# Fitting a minibinder to a Streptomyces hydrolase

The surface covered by this binder belongs to a hydrolase from Streptomyces. It is built mostly of strands and loops, where charged side chains, especially arginines, lie among aromatic ones. Every structure and binding verdict here comes from computation rather than experiment.

Target sequence: MTEHHHEHGWTRLGTEIAHEGPHLTVHRDRVVQPHGAEGTYEHVEMADGARIVMVDGRRRVAFVEDAFYPLGARLLHVPGGAIGKGEDPLDAARRECEEETGWCPRELRHLTAFHPLPSRTAAVVHLYLAMDLFRGTVRRDPTEAGMTLRWLPFEEAVDAVRSGEISEAASVIGVLLAERALTP

Starting design, a 69-residue minibinder: MSRYERVLEEVIDNARYEEELAEGDPETVAKGALATEAELIAKLRVSLEFNGYNPTPEQLQAAYEELAA

At the outset, binder helix 1 lies against target W103 and W151. Helix 2 and its flanking loops follow the target's R106, F134 and R135, while helix 3 reaches target E65 and R74. In each round, a script mutates the running best, which is initially the starting design.

## The edge around target F134 and R135

Round 1 changes E19 in binder helix 1. For the E19Q variant, the predicted strength of binding shrinks. The glutamate forms a salt bridge with target R135, whereas glutamine, similar in size but neutral, finds no stable partner. Binder E18 also loses its hydrogen bond to target W103, and binder D25 and E27 come away from target F134. Negative charge near R135 appears useful in this design, so E19 stays.

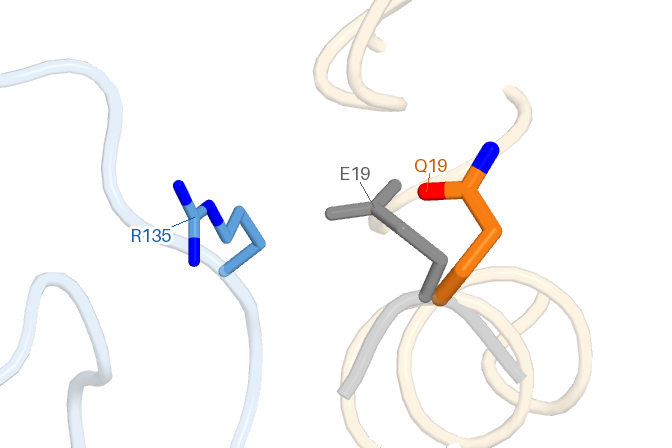
E19Q is shown beside target R135, with the old side chain in gray, the new one in orange and the target's residues in blue. These views use one predicted model apiece and draw its polar contacts as dashes; the text goes by what most predictions agree on, which may be fewer bonds.

In round 2, the loop variant D25N is compared with the running best, and its predicted binding is judged equivalent. The binder's aspartate pairs with target R106 and rests against F134. Asparagine gives up the salt bridge but keeps the F134 contact and hydrogen bonds to the backbone of target L133. One polar interaction seems to compensate for the other, and the running best is unchanged.

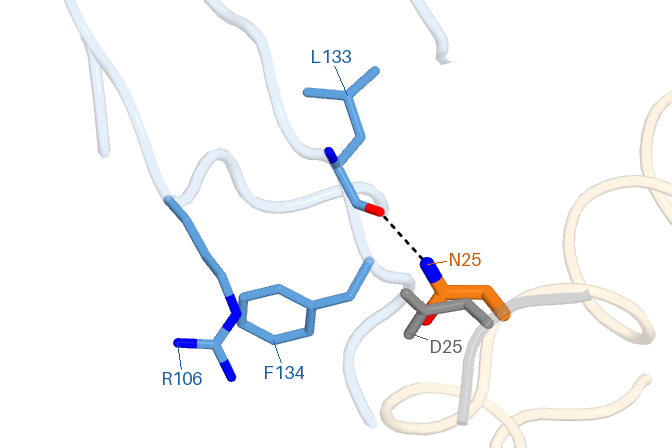
D25N is shown with target R106, L133 and F134.

Round 3 moves to binder helix 2. Should K31N be made, recognition of the target is expected to improve. The lysine only grazes target F134, but asparagine hydrogen bonds to the backbone of R135 and sits against T137. A short, neutral amide plausibly suits this arginine-rich edge better than a long, positive side chain. Elsewhere, binder N14 gains hydrogen bonds to the backbone of target L149 and W151. K31N is carried forward.

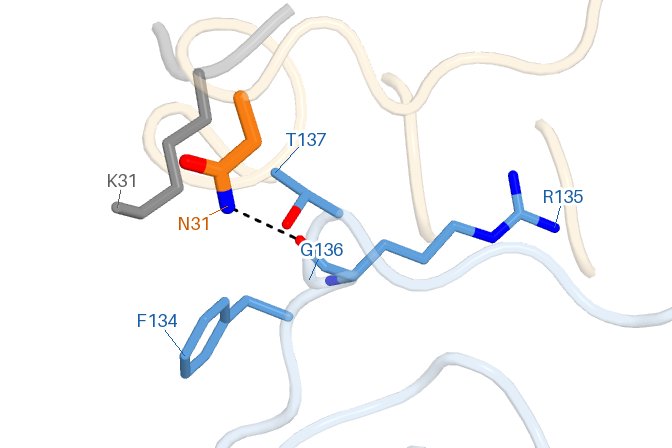
K31N is shown with target F134, R135, G136 and T137.

## Helix 1 and the strand bearing target W151

Round 4 combines two mutations in binder helix 1. For the N14V and Y17M variant, the predicted strength of binding falls sharply. No reliable bound arrangement emerges, so only the old contacts can be read. N14 bonds to the target backbone at L149 and W151, while Y17 hydrogen bonds to target D56 and lies against R58, R60 and W151. Valine and methionine lack the polar groups that make those bonds. Either loss could be responsible, and both mutations are discarded.

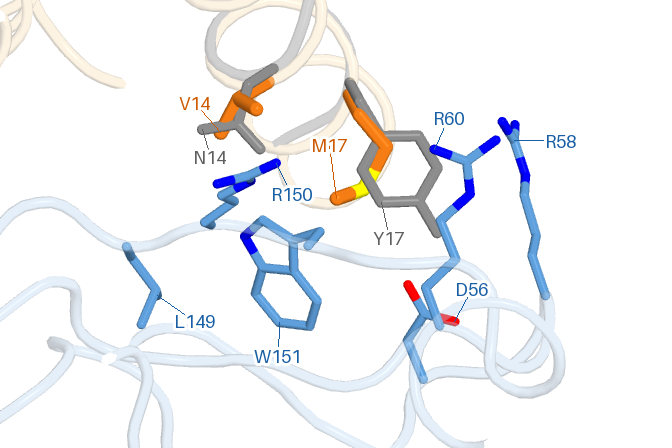
N14V and Y17M are laid onto the earlier design's pose, near target D56, R58, R60, L149, R150 and W151.

## The loop after helix 2

Round 5 sets A33E against the running best, and its predicted binding is judged far worse. Binder A33 lies against target R135 and hydrogen bonds to it through the main chain. Glutamate preserves both contacts, reaches target T137 and adds a salt bridge with R139. However, binder E18 loses its salt bridge to target R135 and its packing against W103, and binder A22 leaves R135. The local gain apparently comes at the expense of helix 1, and alanine is retained.

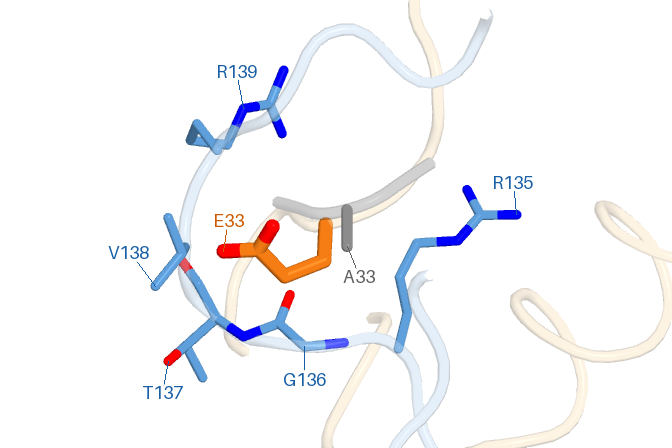
A33E is shown with target R135 through R139.

Round 6 tests the same binder position. Should A33Y be made, recognition of the target is expected to deteriorate greatly. Tyrosine keeps alanine's contacts, spreads over target G136 and T137, and adds a main-chain hydrogen bond to R139. Again binder E18 and A22 lose their contacts with target R135, and binder E27 leaves F134. Since a charged and an aromatic replacement have similar effects, size is the likely difficulty. A33 remains.

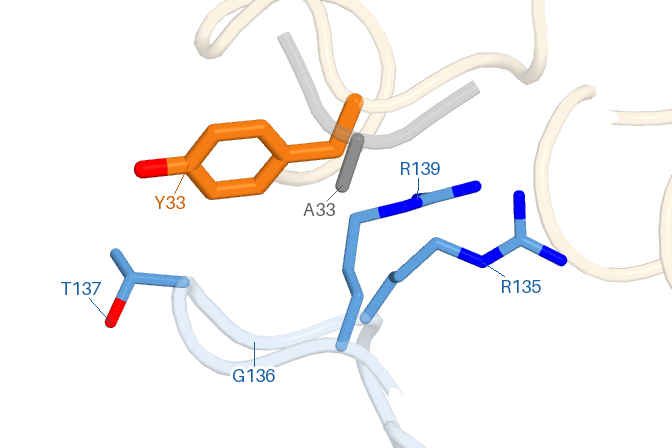
A33Y is shown with target R135, G136, T137 and R139.

## The end of helix 3

Round 7 alters N51 in binder helix 3. For the N51L variant, the predicted strength of binding drops steeply. Asparagine makes only a glancing contact with target R74, and leucine makes no lasting contact with the target. These contacts do not explain so large an effect. The asparagine may help shape the end of the helix, and it is kept.

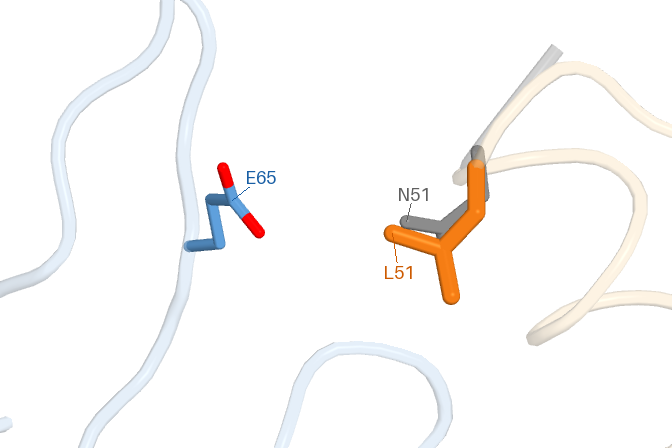
N51L is shown near target E65.

Round 8 weighs the neighboring mutation F50Y against the running best, and its predicted binding is judged worse. Binder F50 nestles against target E65 and R74, with a main-chain hydrogen bond to R74. Tyrosine retains these contacts, touches target G146, and adds hydrogen bonds to R74 and the backbone of E65. One possible reading is that the new bonds do not repay the cost of taking a hydroxyl out of water. Phenylalanine stays.

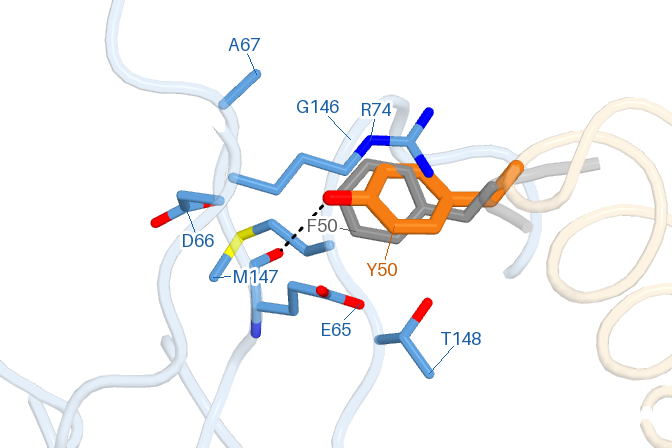
F50Y is shown with target residues including E65, R74 and G146.

## The face around target R106 and R135

Round 9 returns to binder helix 2. Should E27D be made, recognition of the target is expected to deteriorate. Glutamate forms a salt bridge with target R106 while lying against F134. Aspartate, shorter by a methylene group, keeps the bridge but loses F134. Binder Y17 also loses packing against target D56, and binder A22 against R135. In this setting the extra reach seems to help, and E27 is retained.

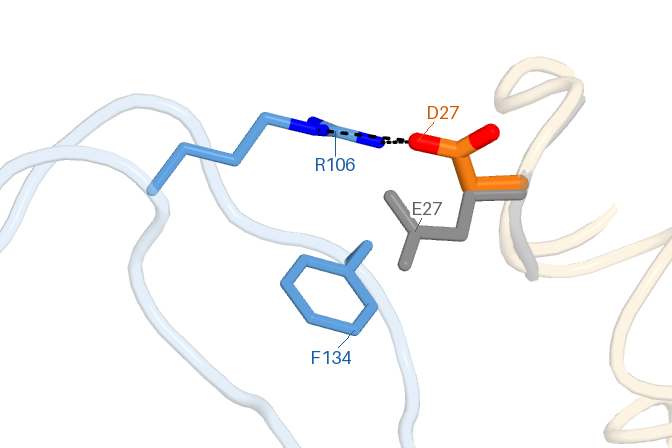
E27D is shown with target R106 and F134.

Round 10 changes the binder loop leading into helix 3. For the A35F variant, the predicted strength of binding grows. Alanine scarcely reaches target R135, whereas phenylalanine packs against it. Aromatic rings can pair well with arginine's aliphatic stem and flat, charged tip, which may explain the gain. Binder E18 and E19 give up their salt bridges to R135, while E18 gains contacts with target L149 and W151. Those bridges thus appear replaceable, and A35F joins the running best.

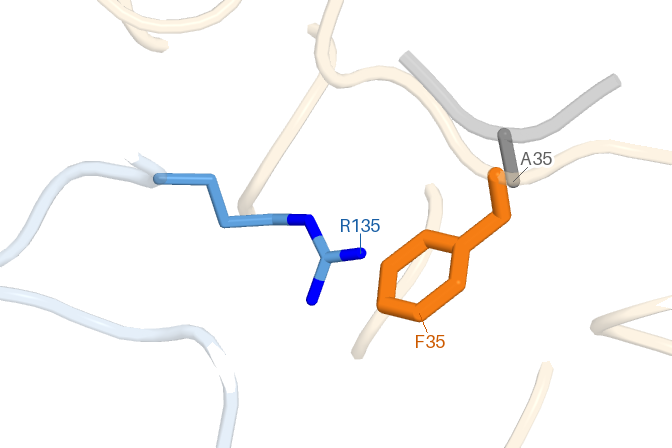
A35F is shown with target R135.

Round 11 compares D25S with the running best, and its predicted binding is judged far worse. Binder D25 engages target R106 and F134, but serine leaves both and touches R135 instead. Neighboring binder E27 loses R106 and F134 as well. Because asparagine was tolerated at position 25, lost charge alone is an unlikely explanation. Serine may be too small to hold this loop against F134, and the mutation is dropped.

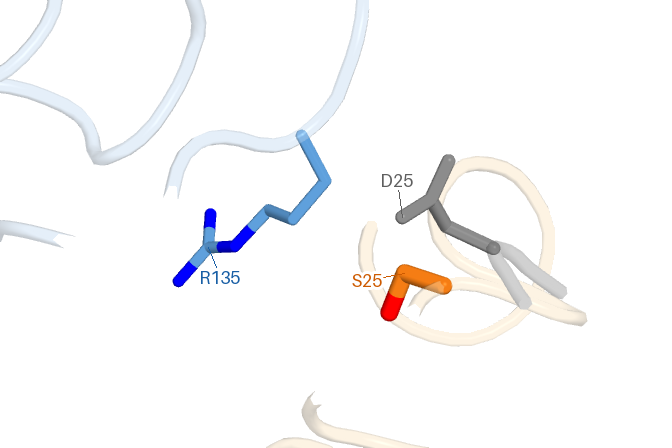
D25S is shown near target R135, with the old binder laid onto the new pose.

Round 12 pairs that loop mutation with one in binder helix 3. Should D25S and N51D be made together, recognition of the target is expected to deteriorate greatly. S25 again trades target R106 and F134 for R135. At binder position 51, a faint contact with target R150 becomes an equally faint one with R74. The binder shifts, and its E27 abandons target R106 for R135 and R139. D25S alone already carries a large penalty, so the part played by N51D is unclear. Neither is kept.

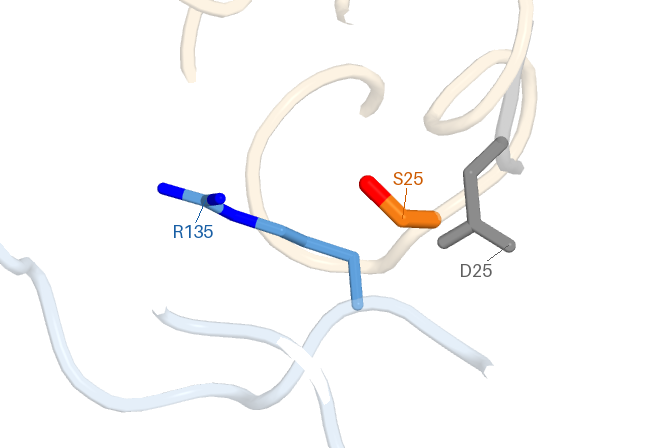
D25S, from the double mutant, is shown near target R135, with the old binder laid onto the new pose.

## Along helix 3

Round 13 redistributes bulk along binder helix 3. For the A42F and V46G variant, the predicted strength of binding grows. Previously, A42 touches target T143, and V46 rests against T143, G146, M147 and T148. Now F42 lies against target P142, while G46 only brushes E65 and T148. Binder F35 gains contact with target W103, and binder E39 moves away from the like-charged target D141 and pairs with R135. An aromatic ring suits proline's nonpolar face, and removing the valine may let the helix settle differently. Neither mutation is tested alone, so they share the credit and are carried forward together.

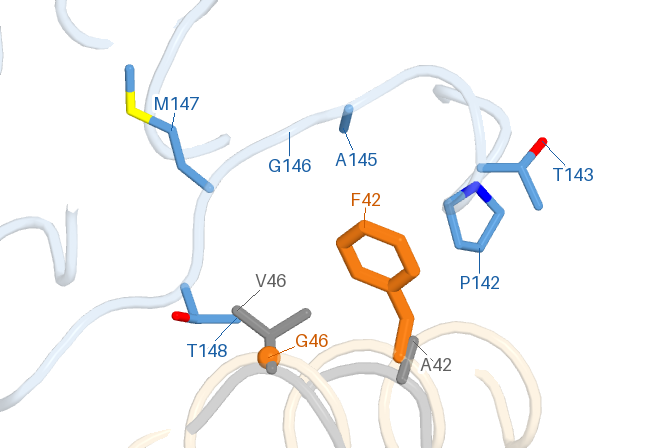
A42F and V46G are shown with target P142, T143 and A145 through T148.

Round 14 sets the helix 3 variant with K43L and E49Y against the running best, and its predicted binding is judged far worse. The complex can no longer be modelled with confidence. Beforehand, binder K43 only skims target T148, and binder E49 hydrogen bonds to target R74 through its main chain, as tyrosine could in principle also do. The old contacts therefore offer no clear cause, and both charged residues stay.

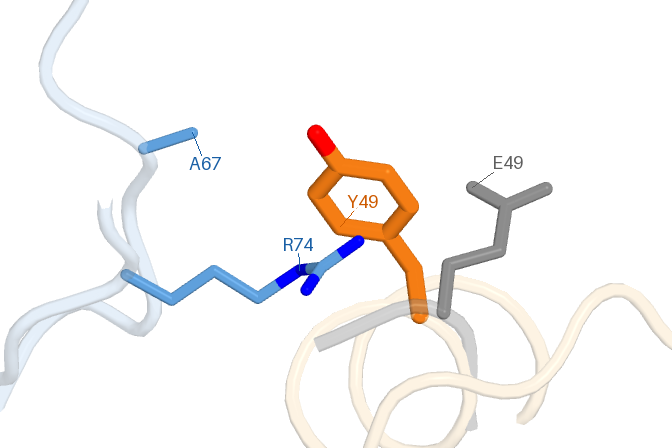
E49Y is shown near target A67 and R74, with the variant laid onto the earlier design's pose.

## Helix 2 beside target R106

Round 15 repeats a mutation in a binder that now carries A35F, A42F and V46G. Should E27D be made here, recognition of the target is expected to continue essentially unaltered. Like glutamate, the aspartate forms a salt bridge with target R106, and this time it also keeps contact with F134. The contrast with round 9 suggests that the shorter acid serves when its surroundings let it reach both partners. With no gain predicted, E27 stays.

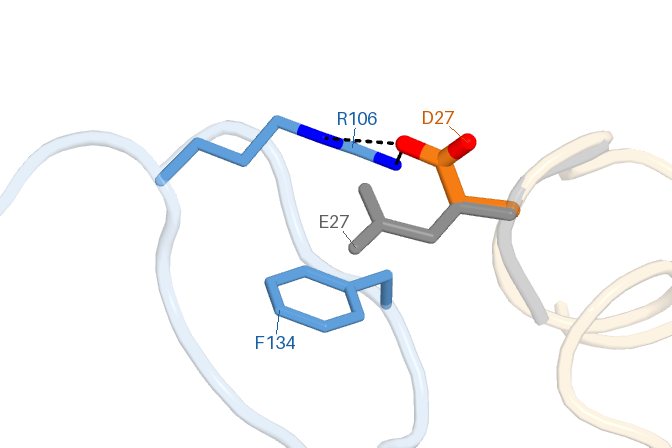
E27D is shown in the later design with target R106 and F134.

## The assembled interface

The best design overall comes from round 13 and carries K31N, A35F, A42F and V46G. Its interface is modelled with confidence, and its predicted binding is far better than that of the starting design.

Final sequence: MSRYERVLEEVIDNARYEEELAEGDPETVANGALFTEAELIFKLRGSLEFNGYNPTPEQLQAAYEELAA

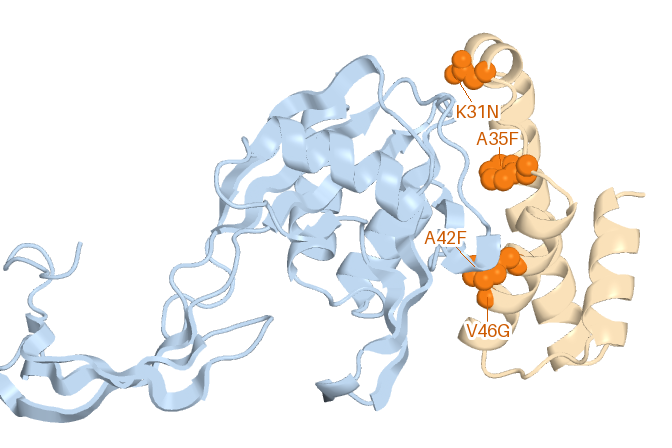
The final complex is shown with the target in pale blue, the binder in pale orange and the side chains that differ from the start as orange spheres.

## What this target asks of a binder

On binder helix 1, the predictions favor keeping the hydrogen-bonding pair N14 and Y17, which address the target's L149 and W151 backbone and D56. Binder E18, L21 and A22 cover target W103, with E18 and L21 also reaching W151.

Beside target R106 and F134, the predictions favor aspartate or asparagine at binder position 25 and an acid at 27, where glutamate is the more dependable choice. Around target R135, they favor a short amide at binder position 31, a small residue at 33 and an aromatic ring at 35, supported by binder T28 and E39. On helix 3, they favor F42 against target P142 in combination with G46, and phenylalanine at 50 against target E65 and R74.

The changes to avoid, on these predictions, are serine at binder position 25, bulk at 33, tyrosine at 50, leucine at 51, and the paired replacements N14V with Y17M and K43L with E49Y. Neutralizing E19 is also unfavorable while it pairs with target R135. An added salt bridge or hydrogen bond does not by itself promise a gain, so each mutation is best judged by how well the whole interface holds together.